# Antibody Fv mutations against an HPt domain

Target, an HPt domain-containing protein from Gammaproteobacteria: MYDIPVDLDLGMLQGLKDLLGEKFVELVKTYNSDSMRRIELMRDALQVSDFDTIKHEAHGLKGSSRNVGANSLAALCGDMEIKGKEQDTANMEQLFSAIEQQFAAISAQLRKLIA

Starting Fv: VH: QVQLQQSGPGLVKPSGTLSLTCAVSGASSSVPYLLSWVRQSPGRGLEWIGGINSKGNTFYSPSLKSRVTMSVDQPKNQFSLHLTSVTAADTAVYYCARRERYTSYWGQGTLVTVSS VL: DIQLTQSPSSLSVSVGDRVTITCRASQAIFKSLAWYQQKPGKAPKLLLYAARNLQSGVPSRFSGSGSGTDFTLTISSLQPEDFATYYCQHIFAGSFFGGGTKVEIK

Predicted starting complex, target first:
């Protein structure tokens, strides 16, 4: 259901790399650390039905993922934000698992770009 | 060492209000949690009544929400249930429970009888 | 609301038997399911969380499986202390318990 192909816009990332130079490494490292923090906050929130935190962190991860061209992850985060807003628990943990998997794959690709 | 200790009267008159308190000790103030009330009437299974999470969000069973109020007194670490307009159908053992990330803690249970 | 249907409602079994209890959700809940054991006069005790993970101190003869809508609790070789009622629960607030399965001595 949420098993969608990874869609990372490498053209956009190359453009960002060309524009930012050395600051591109800082962008990727900040994105990875902030994303990990948001995912951990969502994991804790799921355990106690804290839908406001799920909505808030999914919204933030959606925006930051769009900014690095992580379009598939941004789409999943948009779905999670809606579920948090509506308190819709159907498939919510399945969607969260998909977000974790997408981030792991995208994070690995981003690390290669700054290696 | 998280412990839940229940208190409150075990006998309530019909049309009255059932009031119970759950004292929580040994819990970390920084750990996300969900505090719930659950009841079990004779010959029936467990019934979730409602709960309050560490962010103060409240959740009520749809069948009971018009009669249920819950609150947390954070300075006293007390979690309270009020159920109004009780009938014999509300006779049950009432439990408070605290769920954390991968574990749950339960109070000792309180039998509340609604005399008809 | 997500409904949980447990089956069977009761079992008559002997020590050493393999016991399987099922819990079916009305909608997909992936792994958002807990299993509890309750003995007469006692509060429920958490056995498994996230459908398959044993709580600390729970014997390895207990196991869980399933994701989505169909879940099972298995006791590989029933012991005398395992005669109890077992409940499944969807872990999100506003969800209900299953109806319970009473495991009795034959």
């Amino acid at each position: 259901m949420y098993d969608i192909p990874v869609d990372l816009d490498l053209g956009m990332l190359q453009g960002l790399k060309d524009l930012l130079g050395e600051k591109f490494v800082e962008l990727v490292k900040t994105y990875n650390s902030d994303s990990m923090r948001r995912i951990e906050l969502m994991r804790d929130a799921l355990q106690v039905s804290d839908f406001d935190t799920i909505k808030h962190e999914a919204h933030g991860l959606k925006g930051s993922s769009r900014n690095v061209g992580a379009n598939s992850l941004a789409a999943l985060c948009g779905d999670m934000e809606i579920k948090g807003k509506e308190q819709d628990t159907a498939n919510m943990e399945q969607l969260f698992s998909a977000i974790e998997q997408q981030f792991a794959a995208i994070s690995a690709q981003l690390r290669k770009l700054i290696a | 060492q998280v412990q839940l200790q229940q208190s409150g009267p075990g006998l309530v008159k019909p049309s009255g209000t059932l009031s119970l308190t759950c004292a929580v000790s040994g819990a970390s103030s920084s750990v996300p949690y969900l505090l719930s009330w659950v009841r079990q009437s004779p010959g029936r299974g467990l019934e979730w009544i409602g709960g309050i999470n560490s962010k103060g969000n409240t959740f009520y069973s749809p069948s009971l929400k018009s009669r249920v109020t819950m609150s947390v007194d954070q300075p006293k670490n007390q979690f309270s249930l009020h159920l109004t307009s009780v009938t014999a159908a509300d006779t049950a053992v009432y439990y408070c429970a605290r769920r954390e990330r991968y574990t749950s803690y339960w109070g000792q249970g309180t039998l509340v009888t609604v005399s008809s | 609301d997500i409904q949980l249907t447990q089956s069977p409602s009761s079992l008559s079994v002997s020590v050493g038997d393999r016991v399987t209890i099922t819990c079916r959700a009305s909608q997909a809940i992936f792994k958002s399911l807990a299993w509890y054991q309750q003995k007469p006069g006692k509060a429920p005790k958490l056995l498994l969380y996230a459908a398959r993970n044993l709580q600390s101190g729970v014997p390895s003869r207990f196991s869980g499986s399933g994701s989505g809508t169909d879940f099972t609790l298995t006791i590989s070789s029933l012991q005398p202390e395992d005669f109890a009622t077992y409940y499944c629960q969807h872990i999100f607030a506003g969800s209900f318990f299953g109806g319970g399965t009473k495991v009795e001595i034959k």

The Fv sits on a largely helical, acid-rich surface. VH meets the target from Glu40 to Thr53, while VL reaches Leu46, Ser49, Phe51 and the region from Thr89 to Ser97. Antibody residues are marked VH or VL and numbered sequentially along each chain; unmarked residues are the target's. Each candidate is made from the template, the best design so far, and compared with it. All structures and outcomes are model predictions, not experimental results.

## 1. VH Pro32→Tyr/Asn53→Asp

With these mutations, binding is predicted to weaken sharply, and no reliable pose emerges. In the template, VH Pro32 rests on Val48 and VH Asn53 hydrogen-bonds to the Val48 and Ser49 backbone. Added bulk or a new negative charge near Asp50 could be responsible.

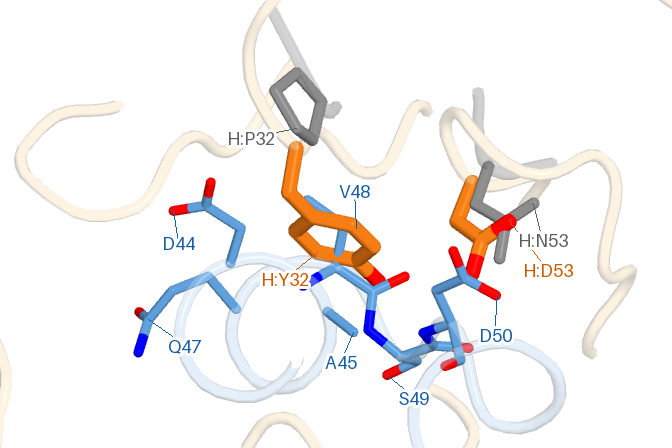
VH Pro32→Tyr/Asn53→Asp overlaid on the template pose near Val48, Ser49 and Asp50, with old side chains gray, new ones orange and target residues blue. Throughout, dashed lines are the polar contacts of just the one model drawn; a bond that most other predictions lack is treated as absent in the text.

## 2. VH Pro32→Gly/Asn57→Ser

The model indicates a stronger interface, and this candidate becomes the template. VH Gly32 only grazes Val48, and VH Ser57 lies loosely by Gln87 instead of Asp50 and Asp52. VH Arg101 loses its Glu40 salt bridge but escapes the like charge of Arg43. That relief may help, though neither mutation can be credited alone.

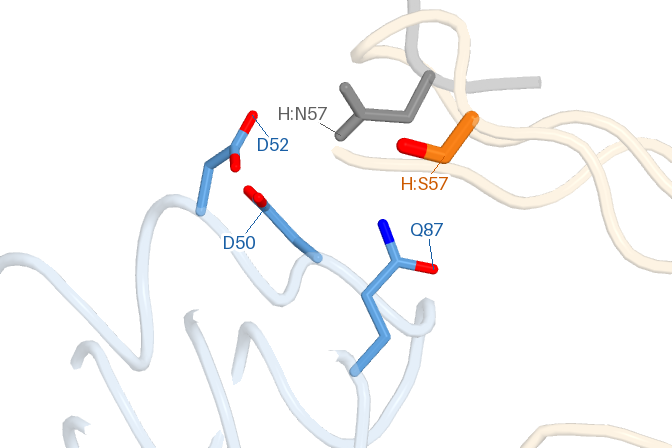
VH Asn57→Ser with Asp50, Asp52 and Gln87.

## 3. VL Ile91→Asn

The prediction places this candidate below the template. Both side chains merely brush Gln47. VH Arg99 trades its hydrogen bond to the Gln47 backbone for one to the side chain, and VH Arg101 regains Glu40. These changes do not clearly explain the decline.

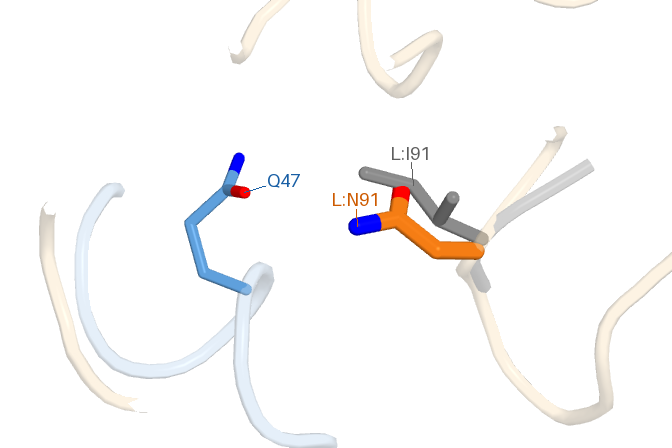
VL Ile91→Asn beside Gln47.

## 4. VH Arg99→Gln/VL Lys31→Met

This pair reduces predicted affinity. VH Gln99 loses the arginine's hydrogen bond to the Gln47 backbone, and the marginal contact of VL position 31 moves from Glu93 to Gln47. Removing positive charge opposite an acidic surface may also cost something.

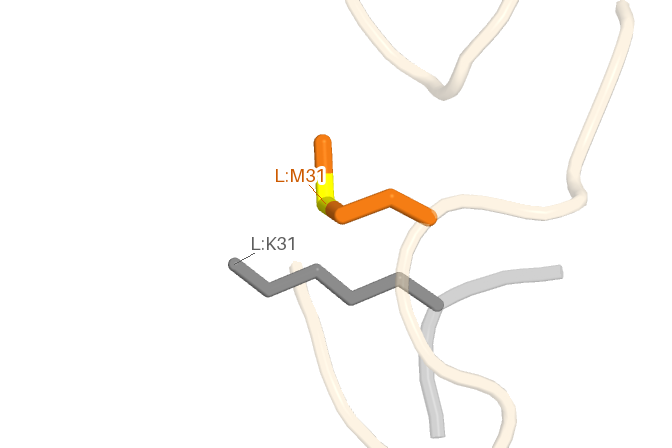
VL Lys31→Met, with no target residue close enough to draw.

## 5. VH Lys55→Leu/VL Ser32→Pro

When both mutations are applied, the computed interface deteriorates severely, leaving no dependable pose. Leucine cannot reproduce the VH Lys55 salt bridge to Asp50 or its hydrogen bond to Thr53. Proline lacks the hydroxyl and backbone NH that VL Ser32 offers Glu93. Either loss could suffice.

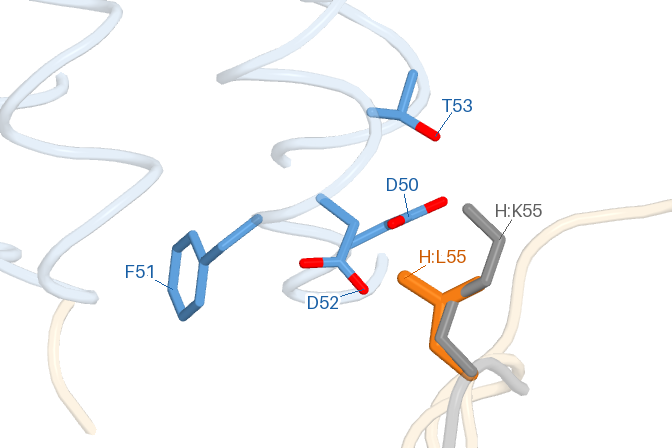
VH Lys55→Leu overlaid on the template pose near Asp50 and Thr53.

## 6. VH Tyr33→Val/Ser57→Thr

The model finds a weaker interface. VH position 33 stays marginal to Val48, and VH Thr57 gains a hydrogen bond to Gln87. However, VH Lys55 loses its bonds to Asp50 and Thr53, and VH Arg99 releases the Gln47 backbone, which probably outweighs that peripheral gain.

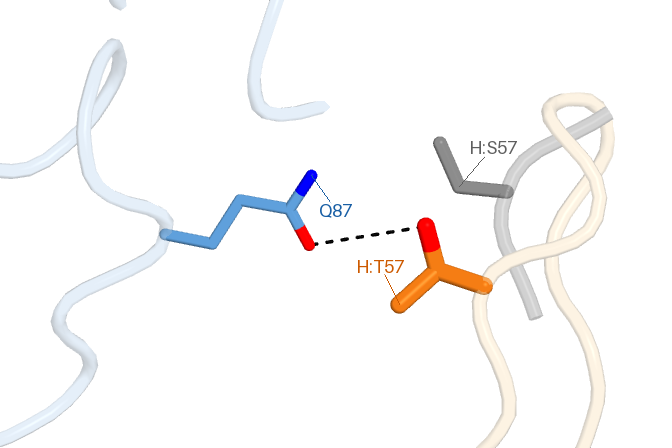
VH Ser57→Thr beside Gln87.

## 7. VL His90→Ser

This candidate is computed to rank below the template. VL His90 hydrogen-bonds to Glu93, which the shorter serine scarcely reaches. The VL Ser32 backbone bond to Glu93 also disappears, suggesting that the histidine supports a small polar network around this carboxylate.

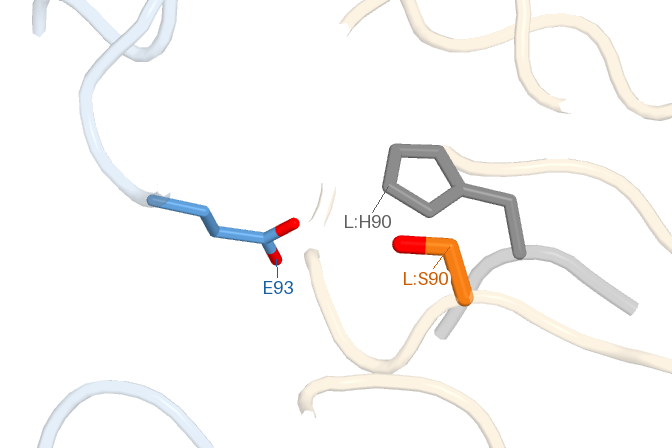
VL His90→Ser beside Glu93.

## 8. VH Arg99→Gln

Alone, this mutation lowers predicted affinity. The Gln47 backbone bond gives way to a glancing contact with Val48, while VH Arg101 recovers Glu40 but again crowds Arg43. Arginine's reach and charge appear useful here, and candidate 4 can be explained without its VL mutation.

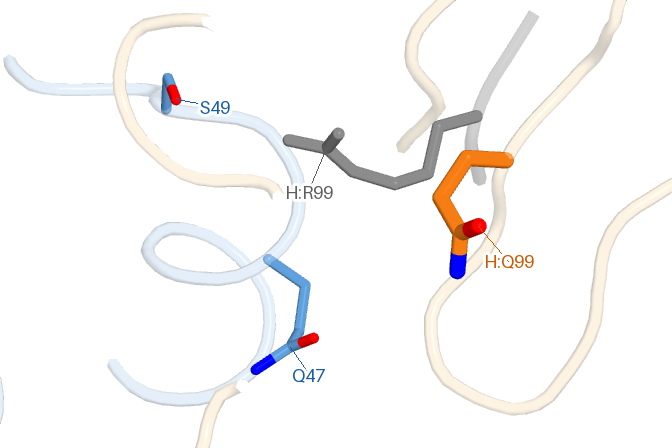
VH Arg99→Gln with Gln47 and Ser49.

## 9. VH Tyr102→Met/VL Phe30→Ile

With this pair, predicted binding stays about the same, and the template is retained. VH Met102 gives up only a faint contact with Asp44. VL Ile30 packs against Glu93 and Gln94, rather than Glu93 and Ser97, and adds a backbone hydrogen bond to Glu93. An aromatic ring seems dispensable there.

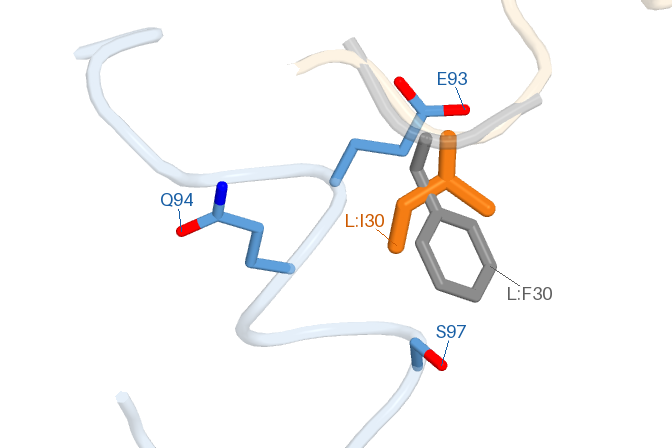
VL Phe30→Ile with Glu93, Gln94 and Ser97.

## 10. VH Val31→Ile/VL Phe30→Arg

The model indicates a much weaker interface, with no credible pose. VH Val31 has no stable target contact, whereas VL Phe30 lies against Glu93 and Ser97. Arginine may replace that nonpolar packing poorly despite the nearby acid, although an indirect effect of VH Ile31 remains possible.

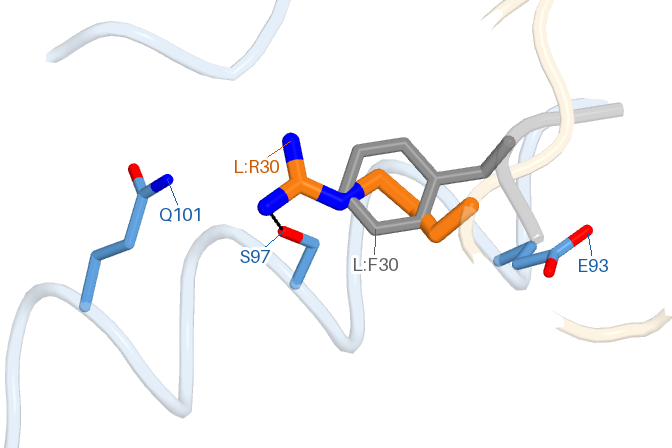
VL Phe30→Arg with Glu93, Ser97 and Gln101.

## 11. VH Asn53→Ser

The prediction puts this candidate far below the template, without a trustworthy pose. VH Asn53 hydrogen-bonds to the Ser49 backbone, and serine may be too short to do so. A need for the amide would also fit candidate 1, since aspartate lacks its donor group.

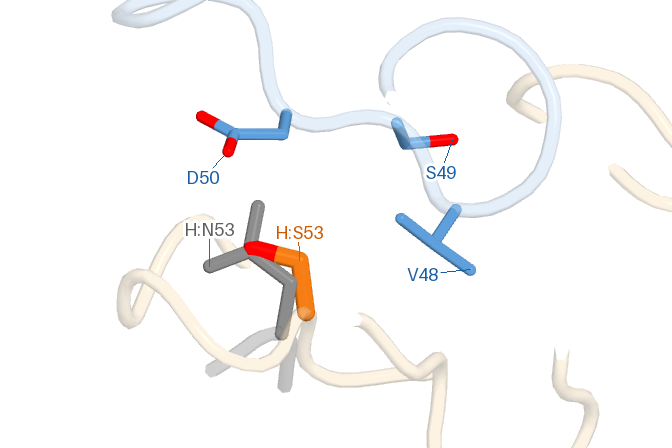
VH Asn53→Ser with Val48, Ser49 and Asp50.

## 12. VH Phe59→Lys

This mutation greatly enhances predicted affinity and gives a new template, in a shifted pose. The phenylalanine lay on Ser49 and Phe51; the lysine lies along Val48. VH Asn53 releases the Ser49 backbone and VH Lys55 leaves Asp50. In exchange, the VH Tyr33 backbone hydrogen-bonds to Asp44, VH Asn53 packs against Asp44, and VH Leu34 meets Gln47. The benefit probably comes from this broader reseating on the helix.

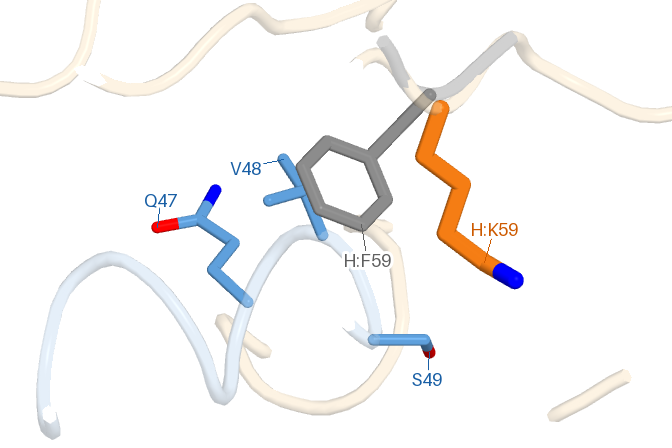
VH Phe59→Lys near Gln47, Val48 and Ser49, with the previous binder overlaid on the new pose.

## 13. VH Gly32→Pro

When proline is restored, binding is expected to strengthen, and the mutation is carried forward. VH Gly32 hardly reaches Asp44, whereas the proline ring packs against Arg37, Glu40 and Leu41 and may stiffen the loop. The residue removed in candidate 2 now faces a different patch, so its value appears to depend on the pose.

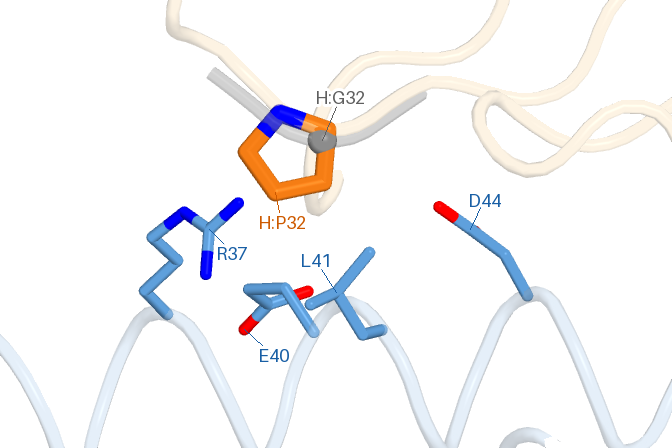
VH Gly32→Pro with Arg37, Glu40, Leu41 and Asp44.

## 14. VH Leu34→Tyr/VL Ala93→Thr

The model finds the interface greatly weakened and cannot place the Fv reliably. VH Leu34 fits against Asp44 and Gln47, and VL Ala93 forms a main-chain hydrogen bond with Leu46. Both replacements are bulkier, and either might obstruct this close approach.

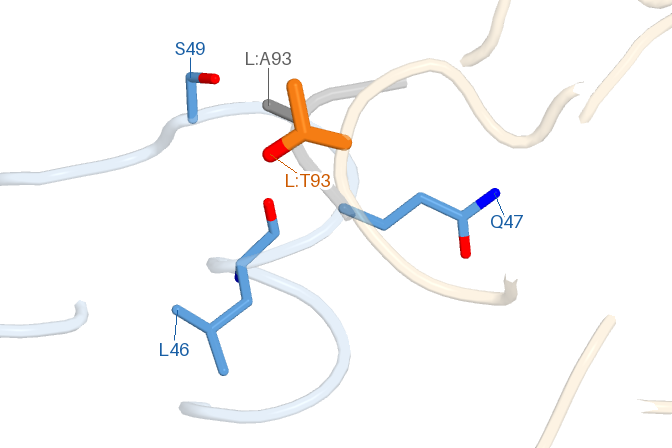
VL Ala93→Thr overlaid on the template pose near Leu46, Gln47 and Ser49.

## 15. VH Gly51→Val/Arg101→Lys

This candidate is computed to fall well below the template. VH Val51 remains marginal to the interface. VH Arg101 packs against Met36 and Glu40 and forms a salt bridge with Glu40, but lysine instead lies near the like-charged Arg43. VH Pro32 also loses its packing, and a new VL Phe92 contact with Phe96 does not compensate. Conserving charge is not enough in this pair.

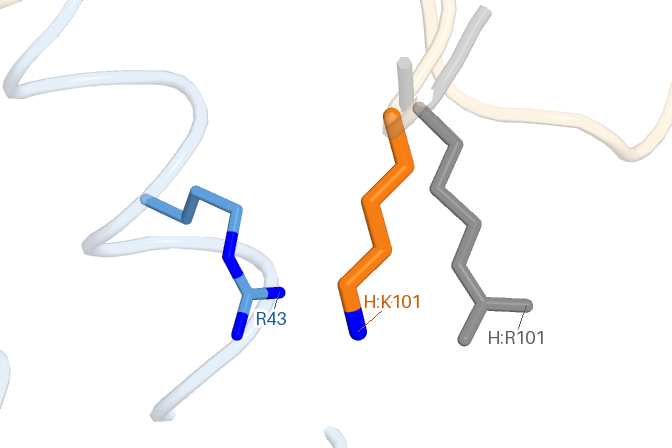
VH Arg101→Lys near Arg43, with the previous binder overlaid on the new pose.

## 16. VH Asn53→Asp/VL Phe92→Asn

These mutations sharply reduce predicted affinity, and no convincing pose remains. VH Asn53 now packs against Asp44 and Val48 and hydrogen-bonds to Asp50, so aspartate would sit between acids. Asparagine would also remove the ring with which VL Phe92 covers Leu46, Met92 and Glu93. Both are plausible causes.

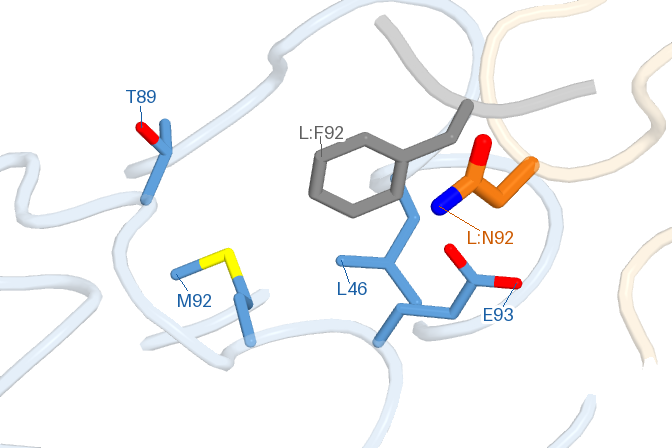
VL Phe92→Asn overlaid on the template pose near Leu46, Thr89, Met92 and Glu93.

## 17. VH Arg99→Tyr

With tyrosine here, binding is expected to weaken markedly, and the pose becomes uncertain. VH Arg99 now forms a salt bridge with Asp44 and a hydrogen bond with Gln47. Like glutamine earlier, tyrosine is uncharged, and its rigid ring may fit poorly as well.

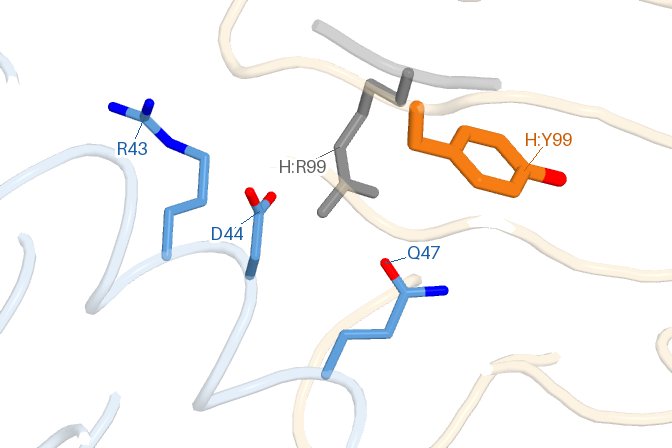
VH Arg99→Tyr overlaid on the template pose near Arg43, Asp44 and Gln47.

## 18. VL Phe30→Tyr

The model leaves the interface essentially intact, and the template stands. Both rings pack against Glu93, Gln94 and Ser97, and the added hydroxyl brings no evident benefit.

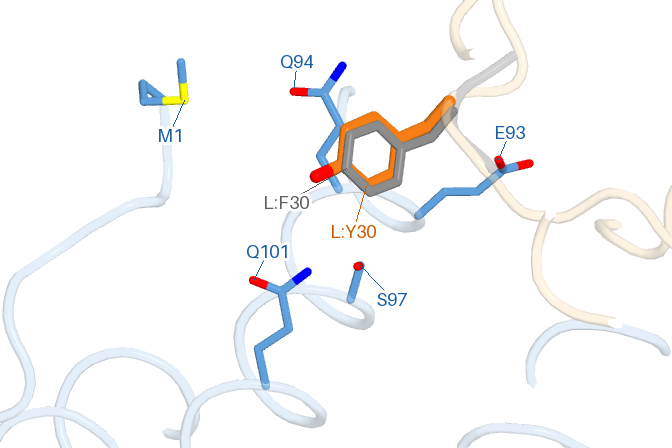
VL Phe30→Tyr with Glu93, Gln94, Ser97 and neighbouring target residues.

## Final design and target preferences

Candidate 13 is the best overall and is predicted to bind far better than the starting Fv, with a confidently modelled interface. Because VH Pro32 was restored, its only net mutations are VH Asn57→Ser/Phe59→Lys.

Final Fv: VH: QVQLQQSGPGLVKPSGTLSLTCAVSGASSSVPYLLSWVRQSPGRGLEWIGGINSKGSTKYSPSLKSRVTMSVDQPKNQFSLHLTSVTAADTAVYYCARRERYTSYWGQGTLVTVSS VL: DIQLTQSPSSLSVSVGDRVTITCRASQAIFKSLAWYQQKPGKAPKLLLYAARNLQSGVPSRFSGSGSGTDFTLTISSLQPEDFATYYCQHIFAGSFFGGGTKVEIK

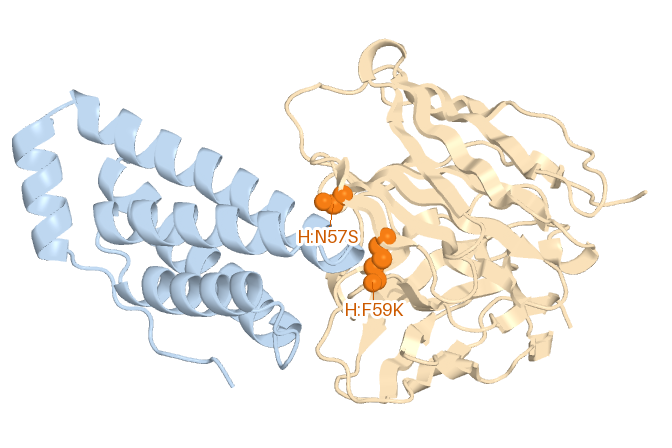
The final complex, with the target pale blue, the Fv pale orange and side chains that differ from the start as orange spheres.

Along the Met36–Val48 helix, the predictions favor arginine at VH 99 for Asp44 and Gln47, and retaining VH Arg101 for Glu40. Compact VH Pro32 and VH Leu34 supply packing. At the helix end and adjoining loop, they favor VH Lys59 against Val48 and Ser49, with neutral VH Asn53 and VH Ser57 hydrogen-bonding to Asp50.

Around Glu93, the preferred arrangement has hydrogen-bond donors at VL His90 and VL Ser32, with VL Phe92 covering Leu46 and Met92. VL 30 accepts either phenylalanine or tyrosine, and apparently isoleucine. VL Ile91 is worth keeping against Gln47, as are the small VL Ala93 and VL Gly94, whose backbones bond to Leu46 and Gln47.

Single mutations argue against neutralizing VH Arg99, shortening VH Asn53 or VL His90, and placing asparagine at VL 91. Paired mutations suggest, less firmly, avoiding aspartate at VH 53, arginine at VL 30, extra bulk at VH 34 or VL 93, and a stray positive charge beside Arg43.